# Side-chain choices for a minibinder against an isochorismatase-like protein

The binding site on this isochorismatase-like domain-containing protein from Pseudomonadota posed a problem of mixed chemistry. A small, largely nonpolar patch lay among acidic side chains and arginines, so a binder had to cover it while accommodating charges of both signs.

Target sequence: MSSYVEGFTAPVSMSARTTALVVVDMQYASGSRDHGLGALLARQGTLDSAAYRFDRIDALLIPNIGRMLAAFRANGTHVVHVTVGSERPDYSDAPRHMRPFFEGTNNHAGTREHEIVDALKPLAGEPVFNKVTMGAFASTGIGAHLTSKGIREIIVTGVSTNNCVGMTGQEAADRGFGVVLASDASGTCSDLMQDAYENTFRRLWGRVATTAEIIAEIAQTTNAG

Starting minibinder, 89 residues: SLDEELEDLDDVDALDDSKAPRILRAAAFRINDHVRREMSDLPEDDLQEFKDAFKAVQRSGGNPRAVKKNFKKLLRVYRRLRRAHRRRQ

Folding the sequences together gives this model.
């Protein structure tokens, strides 16, 4: 992409010591055909309307986030998990614009829908931050946590690219973190929306990179010892 | 790699019918992602033909016969795009 802002874009370098993987909202509520959103659409006879979303999750997100988790656990790169959902069964803590989605997908603390999918289950000791907002920084302590660990960059992954993933990345950028959007480990509802947000993100928010590029770059910093 | 995955799928009809829809839809999605990232400068008509073939694979759902048929079409279109892309380099 060529852009008149290209000369103003600050580079983002990653390292095992200063970069954290952030896995956003990989939950049954909107990440499984059999739960939450998927179950609702199936009952309505409209599951095919979300086929792109679920196929992308299965084909790209789960395998690629899994690869990053395996690599980073092996080399000590920080991993942080984010969930979204109400802490309360009556959804009284949900912001106005989030509440119908939490209600419709049965997404509150204690439900199966709120849980991270088994394929990407956090290990003991990996932090999990539950947000009620689109971006993670607005309603969790993730910023303070990252700072306390000396993190200066984050890699944002998960669902959805132009919603929770993108907002979390933009919040981080505005707080001074370098941000990498993982193009093949983030997902939304169509190629058009995925491309549009990746292009938006490249303008002044951060870097866009593939899972393979991310893993290779981080690995180089662990072998330089 | 994508090339290695596609070599393993040269005989689509030999895939077990119970597994073919999952395997072929996922492969189609990875091919689509590759085309979007690496071949976006090709003519719009060629890219549209590819997009239509990709959608046909995804709309096949769990139907083994449909997914096999549509994936074979997708591969033919992809190979044309790959050849055209190489000529522009």

All structures and binding effects here were computed, and none was measured experimentally.

The starting binder met the target through its second helix. Binder Phe29 rested against target Tyr52, Asp55, Arg56, Ala59 and Leu60, flanked by binder Ala26 on Ala59 and binder Asp33 on Leu60. Binder Arg25, Arg30, Asn32 and Arg36 supplied polar contacts. Each mutant was compared with its parent, the best design at that point.

## 1. Arg25Ala/Phe29His/Arg30Asp

Arg25Ala/Phe29His/Arg30Asp was predicted to weaken binding greatly. In the parent, binder Arg25 formed a salt bridge with target Asp55, Phe29 covered the nonpolar patch, and Arg30 hydrogen-bonded to the backbone of target Ala59. The mutant could not be placed reliably, and losing any of these interactions might have been responsible.

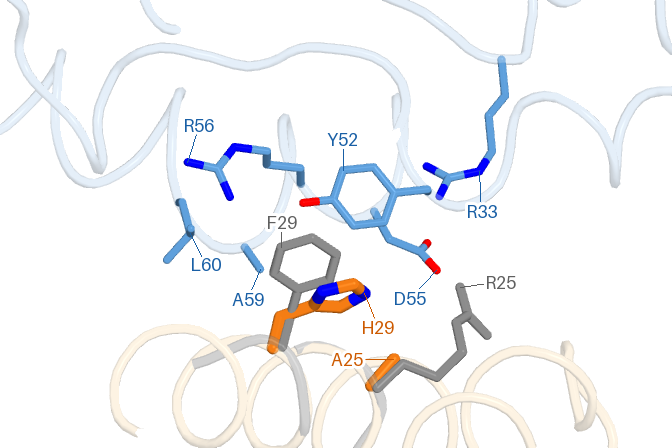
Phe29His and Arg25Ala overlaid on the parent's pose, with old side chains gray, new ones orange, and target residues, including Arg33, Tyr52 and Asp55, blue. These views use one predicted model apiece and draw its polar contacts as dashes; the text follows the consensus of the predictions, so the two can differ.

## 2. Arg36Ser/Gln58Ile

Arg36Ser/Gln58Ile underperformed badly in silico and gave no dependable pose. Binder Arg36 had paired with target Asp191 and Asp195, whereas binder Gln58, on the third helix, only grazed target Asp55. Losing the salt bridges seemed the likelier cause, although neither substitution was tested alone.

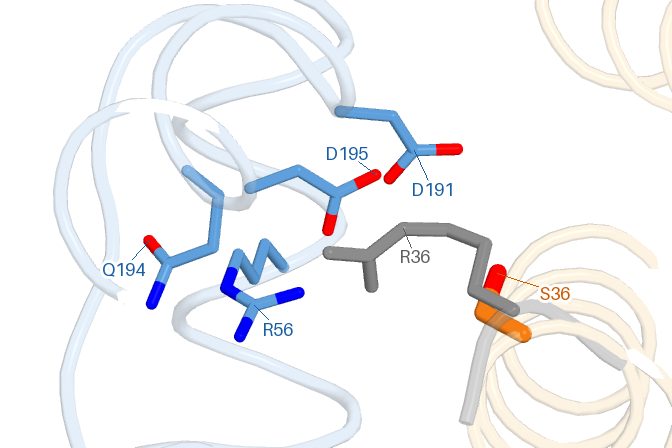
Arg36Ser beside target Arg56, Asp191, Gln194 and Asp195.

## 3. Phe29Tyr/Arg30Trp/Asn32Arg

Phe29Tyr/Arg30Trp/Asn32Arg was far inferior by the score. It added a hydroxyl to the central ring and replaced the binder's hydrogen-bond partners for target Ala59 and Asp191 with bulky side chains. Crowding or lost bonds were plausible causes, but the mutant's placement was too uncertain to tell.

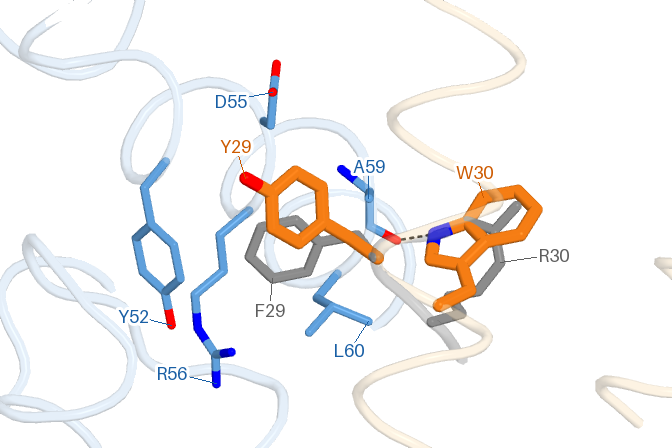
Phe29Tyr and Arg30Trp with target Tyr52, Asp55, Arg56, Ala59 and Leu60.

## 4. Arg37Pro

Arg37Pro was predicted to diminish binding. Binder Arg37 had brushed target Ser183 and Thr210, while proline kept no lasting contact. Because proline lacks a backbone amide hydrogen, it may also have disturbed the interface helix.

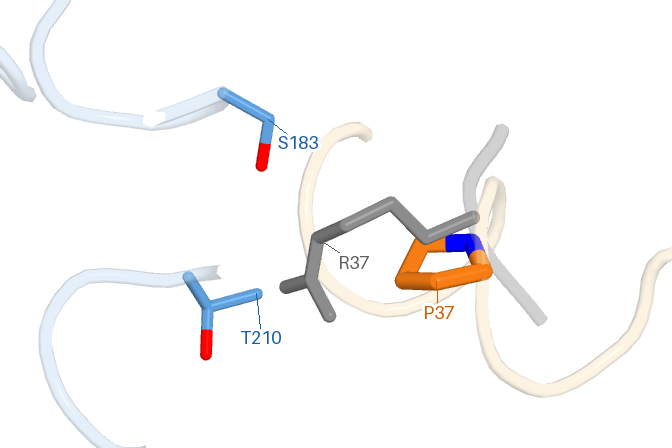
Arg37Pro near target Ser183 and Thr210.

## 5. Arg36Lys

Arg36Lys left predicted binding essentially unchanged and was not kept. Like arginine, lysine lay against target Asp191, formed salt bridges with Asp191 and Asp195, and sat near the positive charge of target Arg56. Either long cation apparently suited these carboxylates.

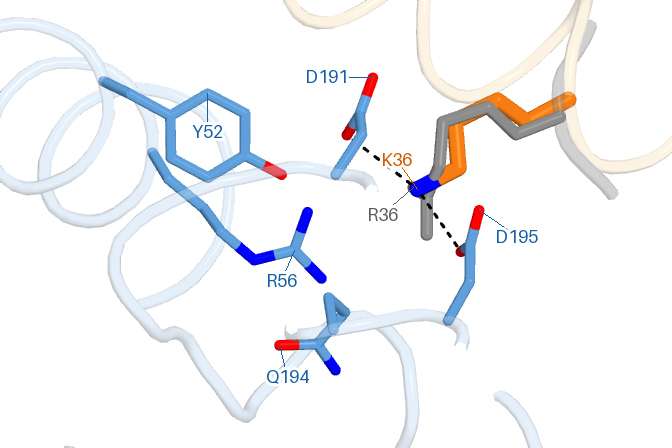
Arg36Lys among target Tyr52, Arg56, Asp191, Gln194 and Asp195.

## 6. Phe29Arg/Asp33Gly

Phe29Arg/Asp33Gly was predicted to weaken binding sharply, and no trustworthy complex emerged. A charge replaced the binder's ring next to target Arg56, while glycine removed the side chain that had touched target Leu60. Repulsion, lost packing and a more flexible helix could each have contributed.

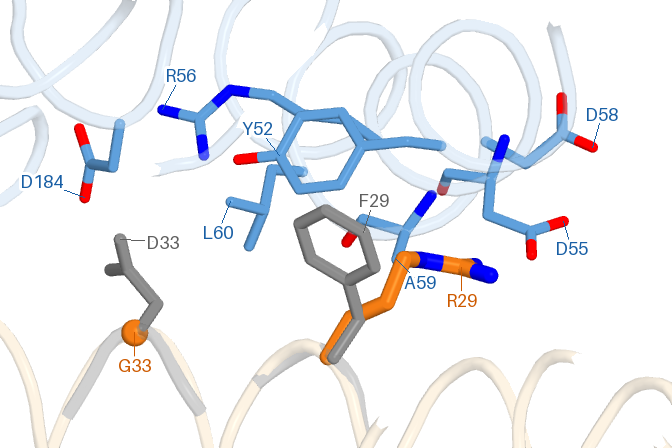
Phe29Arg and Asp33Gly overlaid on the parent's pose near target Tyr52, Arg56 and Leu60.

## 7. Asn32Ile

Asn32Ile alone underperformed by a wide margin in silico. Binder Asn32 had hydrogen-bonded to target Asp191, which an isoleucine side chain cannot do. Although the mutant's pose was unresolved, the result suggested that this carboxylate needed a suitable polar partner.

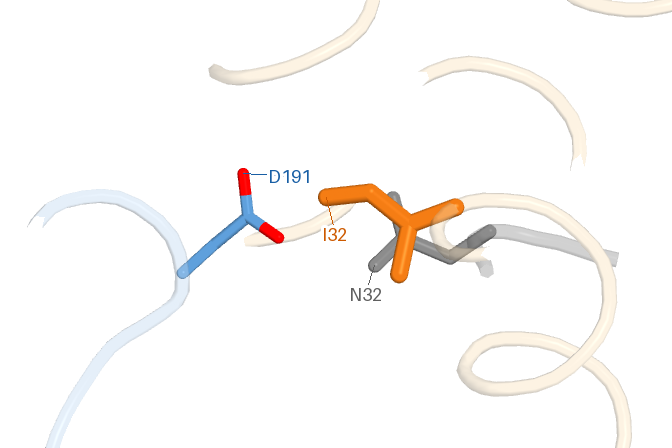
Asn32Ile next to target Asp191.

## 8. Arg25Gly/Arg30Asp

Arg25Gly/Arg30Asp proved markedly inferior by the score, with no reliable placement. It removed the binder arginines that had engaged target Asp55 and the Ala59 backbone. Aspartate cannot donate arginine's hydrogen bond and glycine tends to destabilize helices, so either substitution could have been costly.

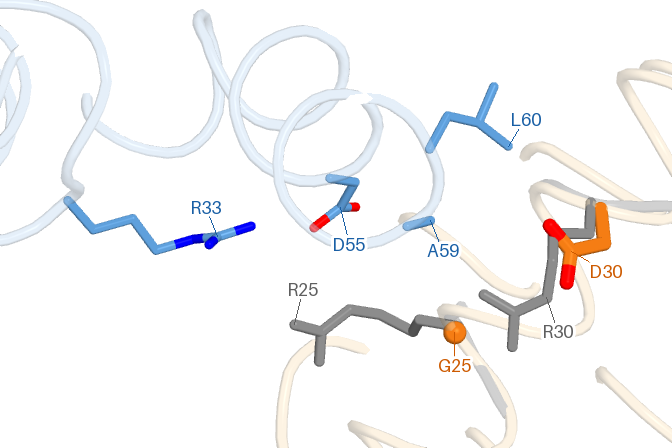
Arg25Gly and Arg30Asp overlaid on the parent's pose with target Arg33, Asp55, Ala59 and Leu60.

## 9. Phe29Tyr/Asp33Asn

Phe29Tyr/Asp33Asn was predicted to diminish binding severely. Both original binder residues had leaned on target Leu60, but the mutant's contacts could not be established. The new hydroxyl may have fitted the patch poorly, or removing a negative charge near target Arg56 may have hurt. Tyrosine was never tested alone.

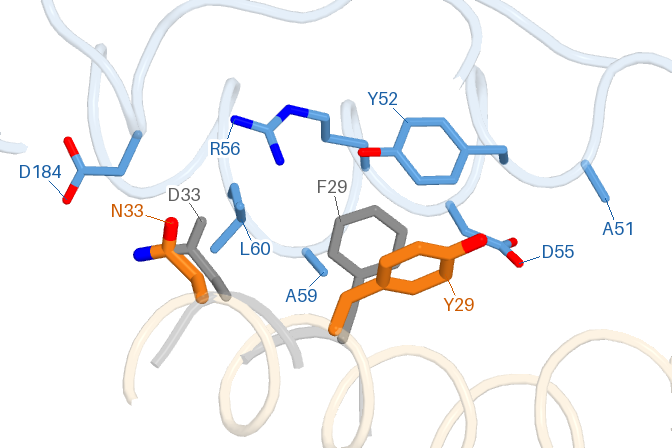
Phe29Tyr and Asp33Asn facing target Tyr52, Arg56, Leu60 and Asp184.

## 10. Arg36Glu

Arg36Glu underperformed heavily in silico. The binder's glutamate still lay against target Asp191, but the salt bridges to Asp191 and Asp195 gave way to close approaches between negative charges. Repulsion was the natural inference.

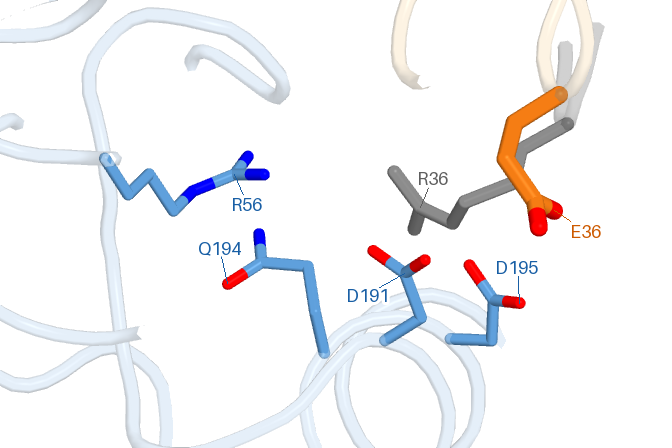
Arg36Glu beside target Arg56, Asp191, Gln194 and Asp195.

## 11. Asp33Glu

Asp33Glu was predicted to strengthen binding, and this mutant became the parent. Binder Glu33 preserved the contact with target Leu60 and added a salt bridge to target Arg56. The extra methylene probably gave the same charge the reach that aspartate had lacked.

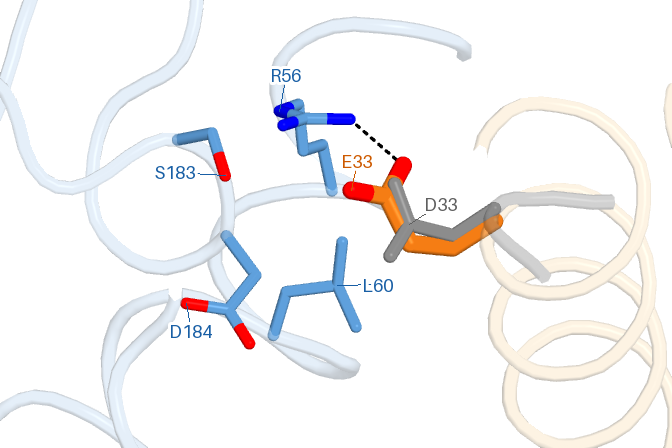
Asp33Glu with target Arg56, Leu60, Ser183 and Asp184.

## 12. Val12Pro

Val12Pro was about level with the parent by the score and was set aside. Neither residue at this binder loop position made persistent contact with the target.

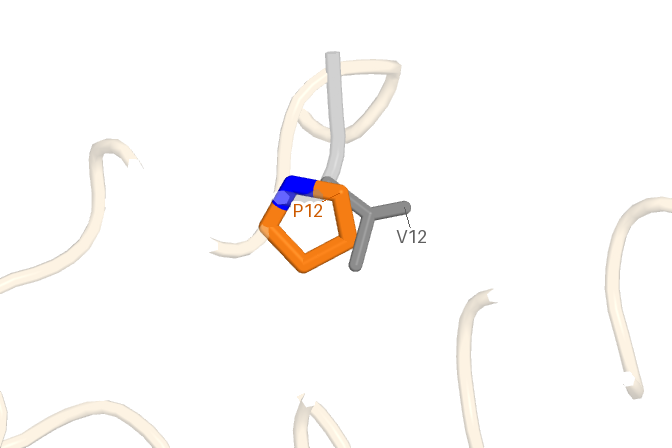
Val12Pro, with no target residue close enough to draw.

## 13. Arg36His/Val77Ile

Arg36His/Val77Ile outperformed the parent in silico, and both substitutions were carried forward. In the Glu33 parent, binder Arg36 had formed salt bridges with target Asp195 and Glu198. Histidine instead nestled against Asp191 and Asp195, hydrogen-bonded to the latter, and avoided the like-charge approach to target Arg56.

Elsewhere, binder Arg22 gained a salt bridge to target Asp58, although it also neared target Arg33. Position 77, on the binder's fourth helix, had no stable target contact before or after. The gain could not be assigned to either substitution.

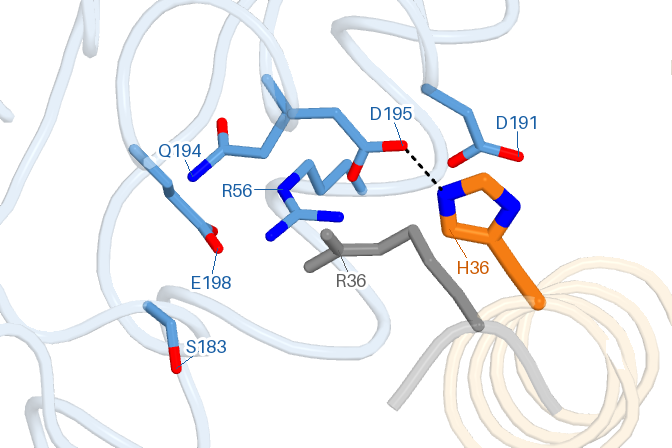
Arg36His among target Arg56, Asp191, Asp195 and Glu198.

## 14. Phe29Met/Lys68Arg

Phe29Met/Lys68Arg made little difference to predicted binding, so the parent stood. Binder Met29 retained the ring's contacts except that with target Leu60, and binder Gln58 lost a hydrogen bond to target Asp55. Position 68, on the fourth helix, stayed out of the interface. Methionine thus appeared a workable replacement for phenylalanine.

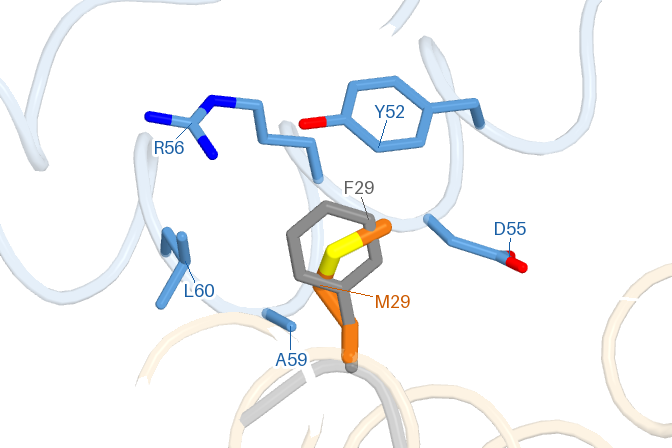
Phe29Met with target Tyr52, Asp55, Arg56, Ala59 and Leu60.

## 15. Val12Pro/Phe29Met/His36Arg

Val12Pro/Phe29Met/His36Arg was predicted to boost binding and became the parent. This time binder Met29 reached all of phenylalanine's partners, including target Leu60. The restored Arg36 again sat near target Arg56, but formed salt bridges with Asp195 and Glu198 and a hydrogen bond to Ser183. Pro12 remained outside the interface.

Binder Phe54 and Gln58 also settled against target Tyr52. Binder Glu33 no longer crowded the like charge of target Asp191, while binder Arg22 lost its recently gained contacts. Since Pro12 and Met29 had each appeared in neutral mutants, the benefit may have depended on the combination.

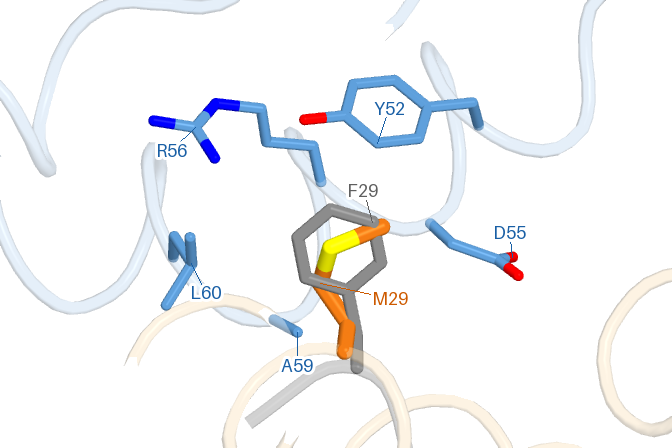
Phe29Met facing target Tyr52, Asp55, Arg56, Ala59 and Leu60.

## 16. Arg25Met/Met29Lys/Arg30Val

Arg25Met/Met29Lys/Arg30Val was far inferior by the score and yielded no credible pose. Nonpolar residues replaced the binder arginines that had engaged target Asp55 and Ala59, while a cation replaced the methionine beside target Arg56. Inverting the pattern of a nonpolar center with polar edges probably mismatched the site.

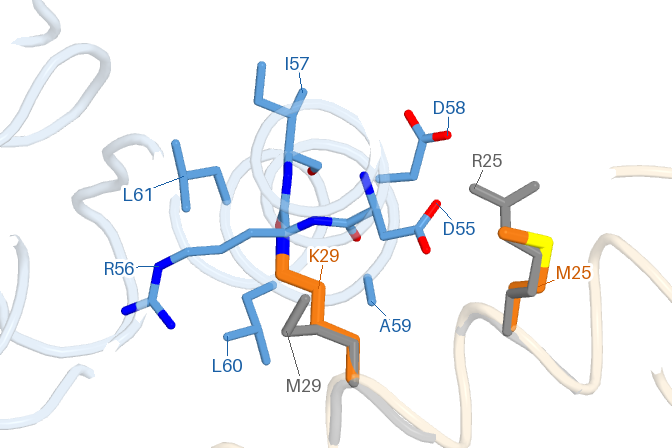
Met29Lys and Arg25Met overlaid on the parent's pose near target Asp55, Arg56, Ala59 and Leu60.

## 17. Ser1Asp/Glu38His/Met39Leu

Ser1Asp/Glu38His/Met39Leu roughly matched the parent in silico and was not adopted. Binder positions 1 and 39 lay in loops and position 38 in the second helix. None engaged the target consistently in either design.

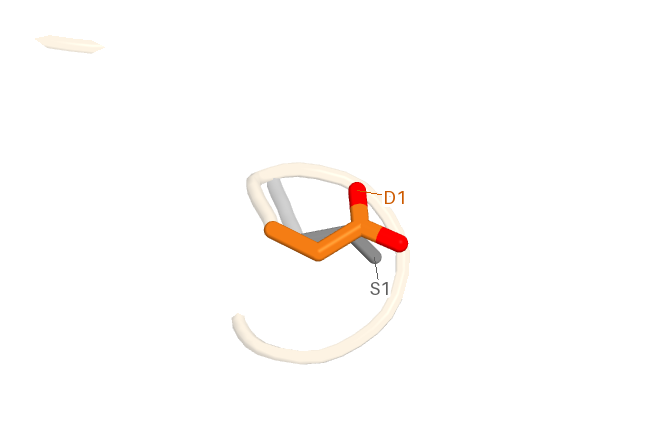
Ser1Asp, with no target residue near enough to show.

## The final design and what the target favored

Mutant 15 was the best overall and far outperformed the start in silico. It carried Val12Pro/Phe29Met/Asp33Glu/Val77Ile, and its interface was predicted with confidence.

Final sequence: SLDEELEDLDDPDALDDSKAPRILRAAAMRINEHVRREMSDLPEDDLQEFKDAFKAVQRSGGNPRAVKKNFKKLLRIYRRLRRAHRRRQ

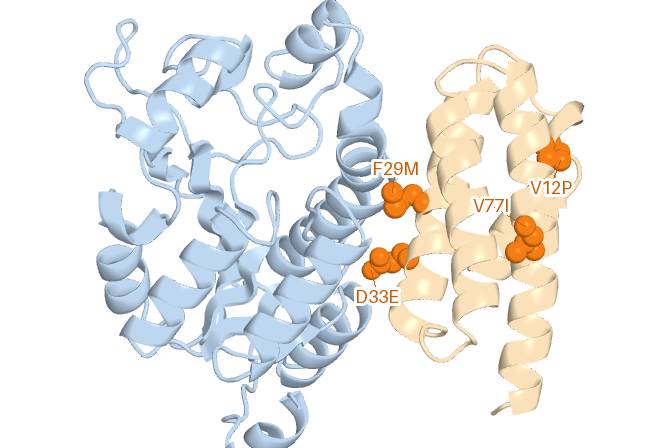
The final complex, with the target pale blue, the binder pale orange, and side chains that differ from the start as orange spheres.

The predictions favored a binder helix with a large nonpolar residue, phenylalanine or methionine, at position 29, covering the patch between target Tyr52 and Leu60. Single substitutions supported glutamate at binder position 33 to reach target Arg56, and asparagine at 32 to hydrogen-bond with target Asp191. Position 36 suited a donor long enough to reach target Asp195: arginine, lysine or, in one combination, histidine. The best design also kept arginines at 25 and 30, although neither was varied alone, and set binder Phe54 and Gln58 against target Tyr52.

The predictions disfavored glutamate at binder position 36, isoleucine at 32 and proline at 37. They also ran against combinations that removed the arginines at 25 and 30 or put a polar or charged side chain at 29.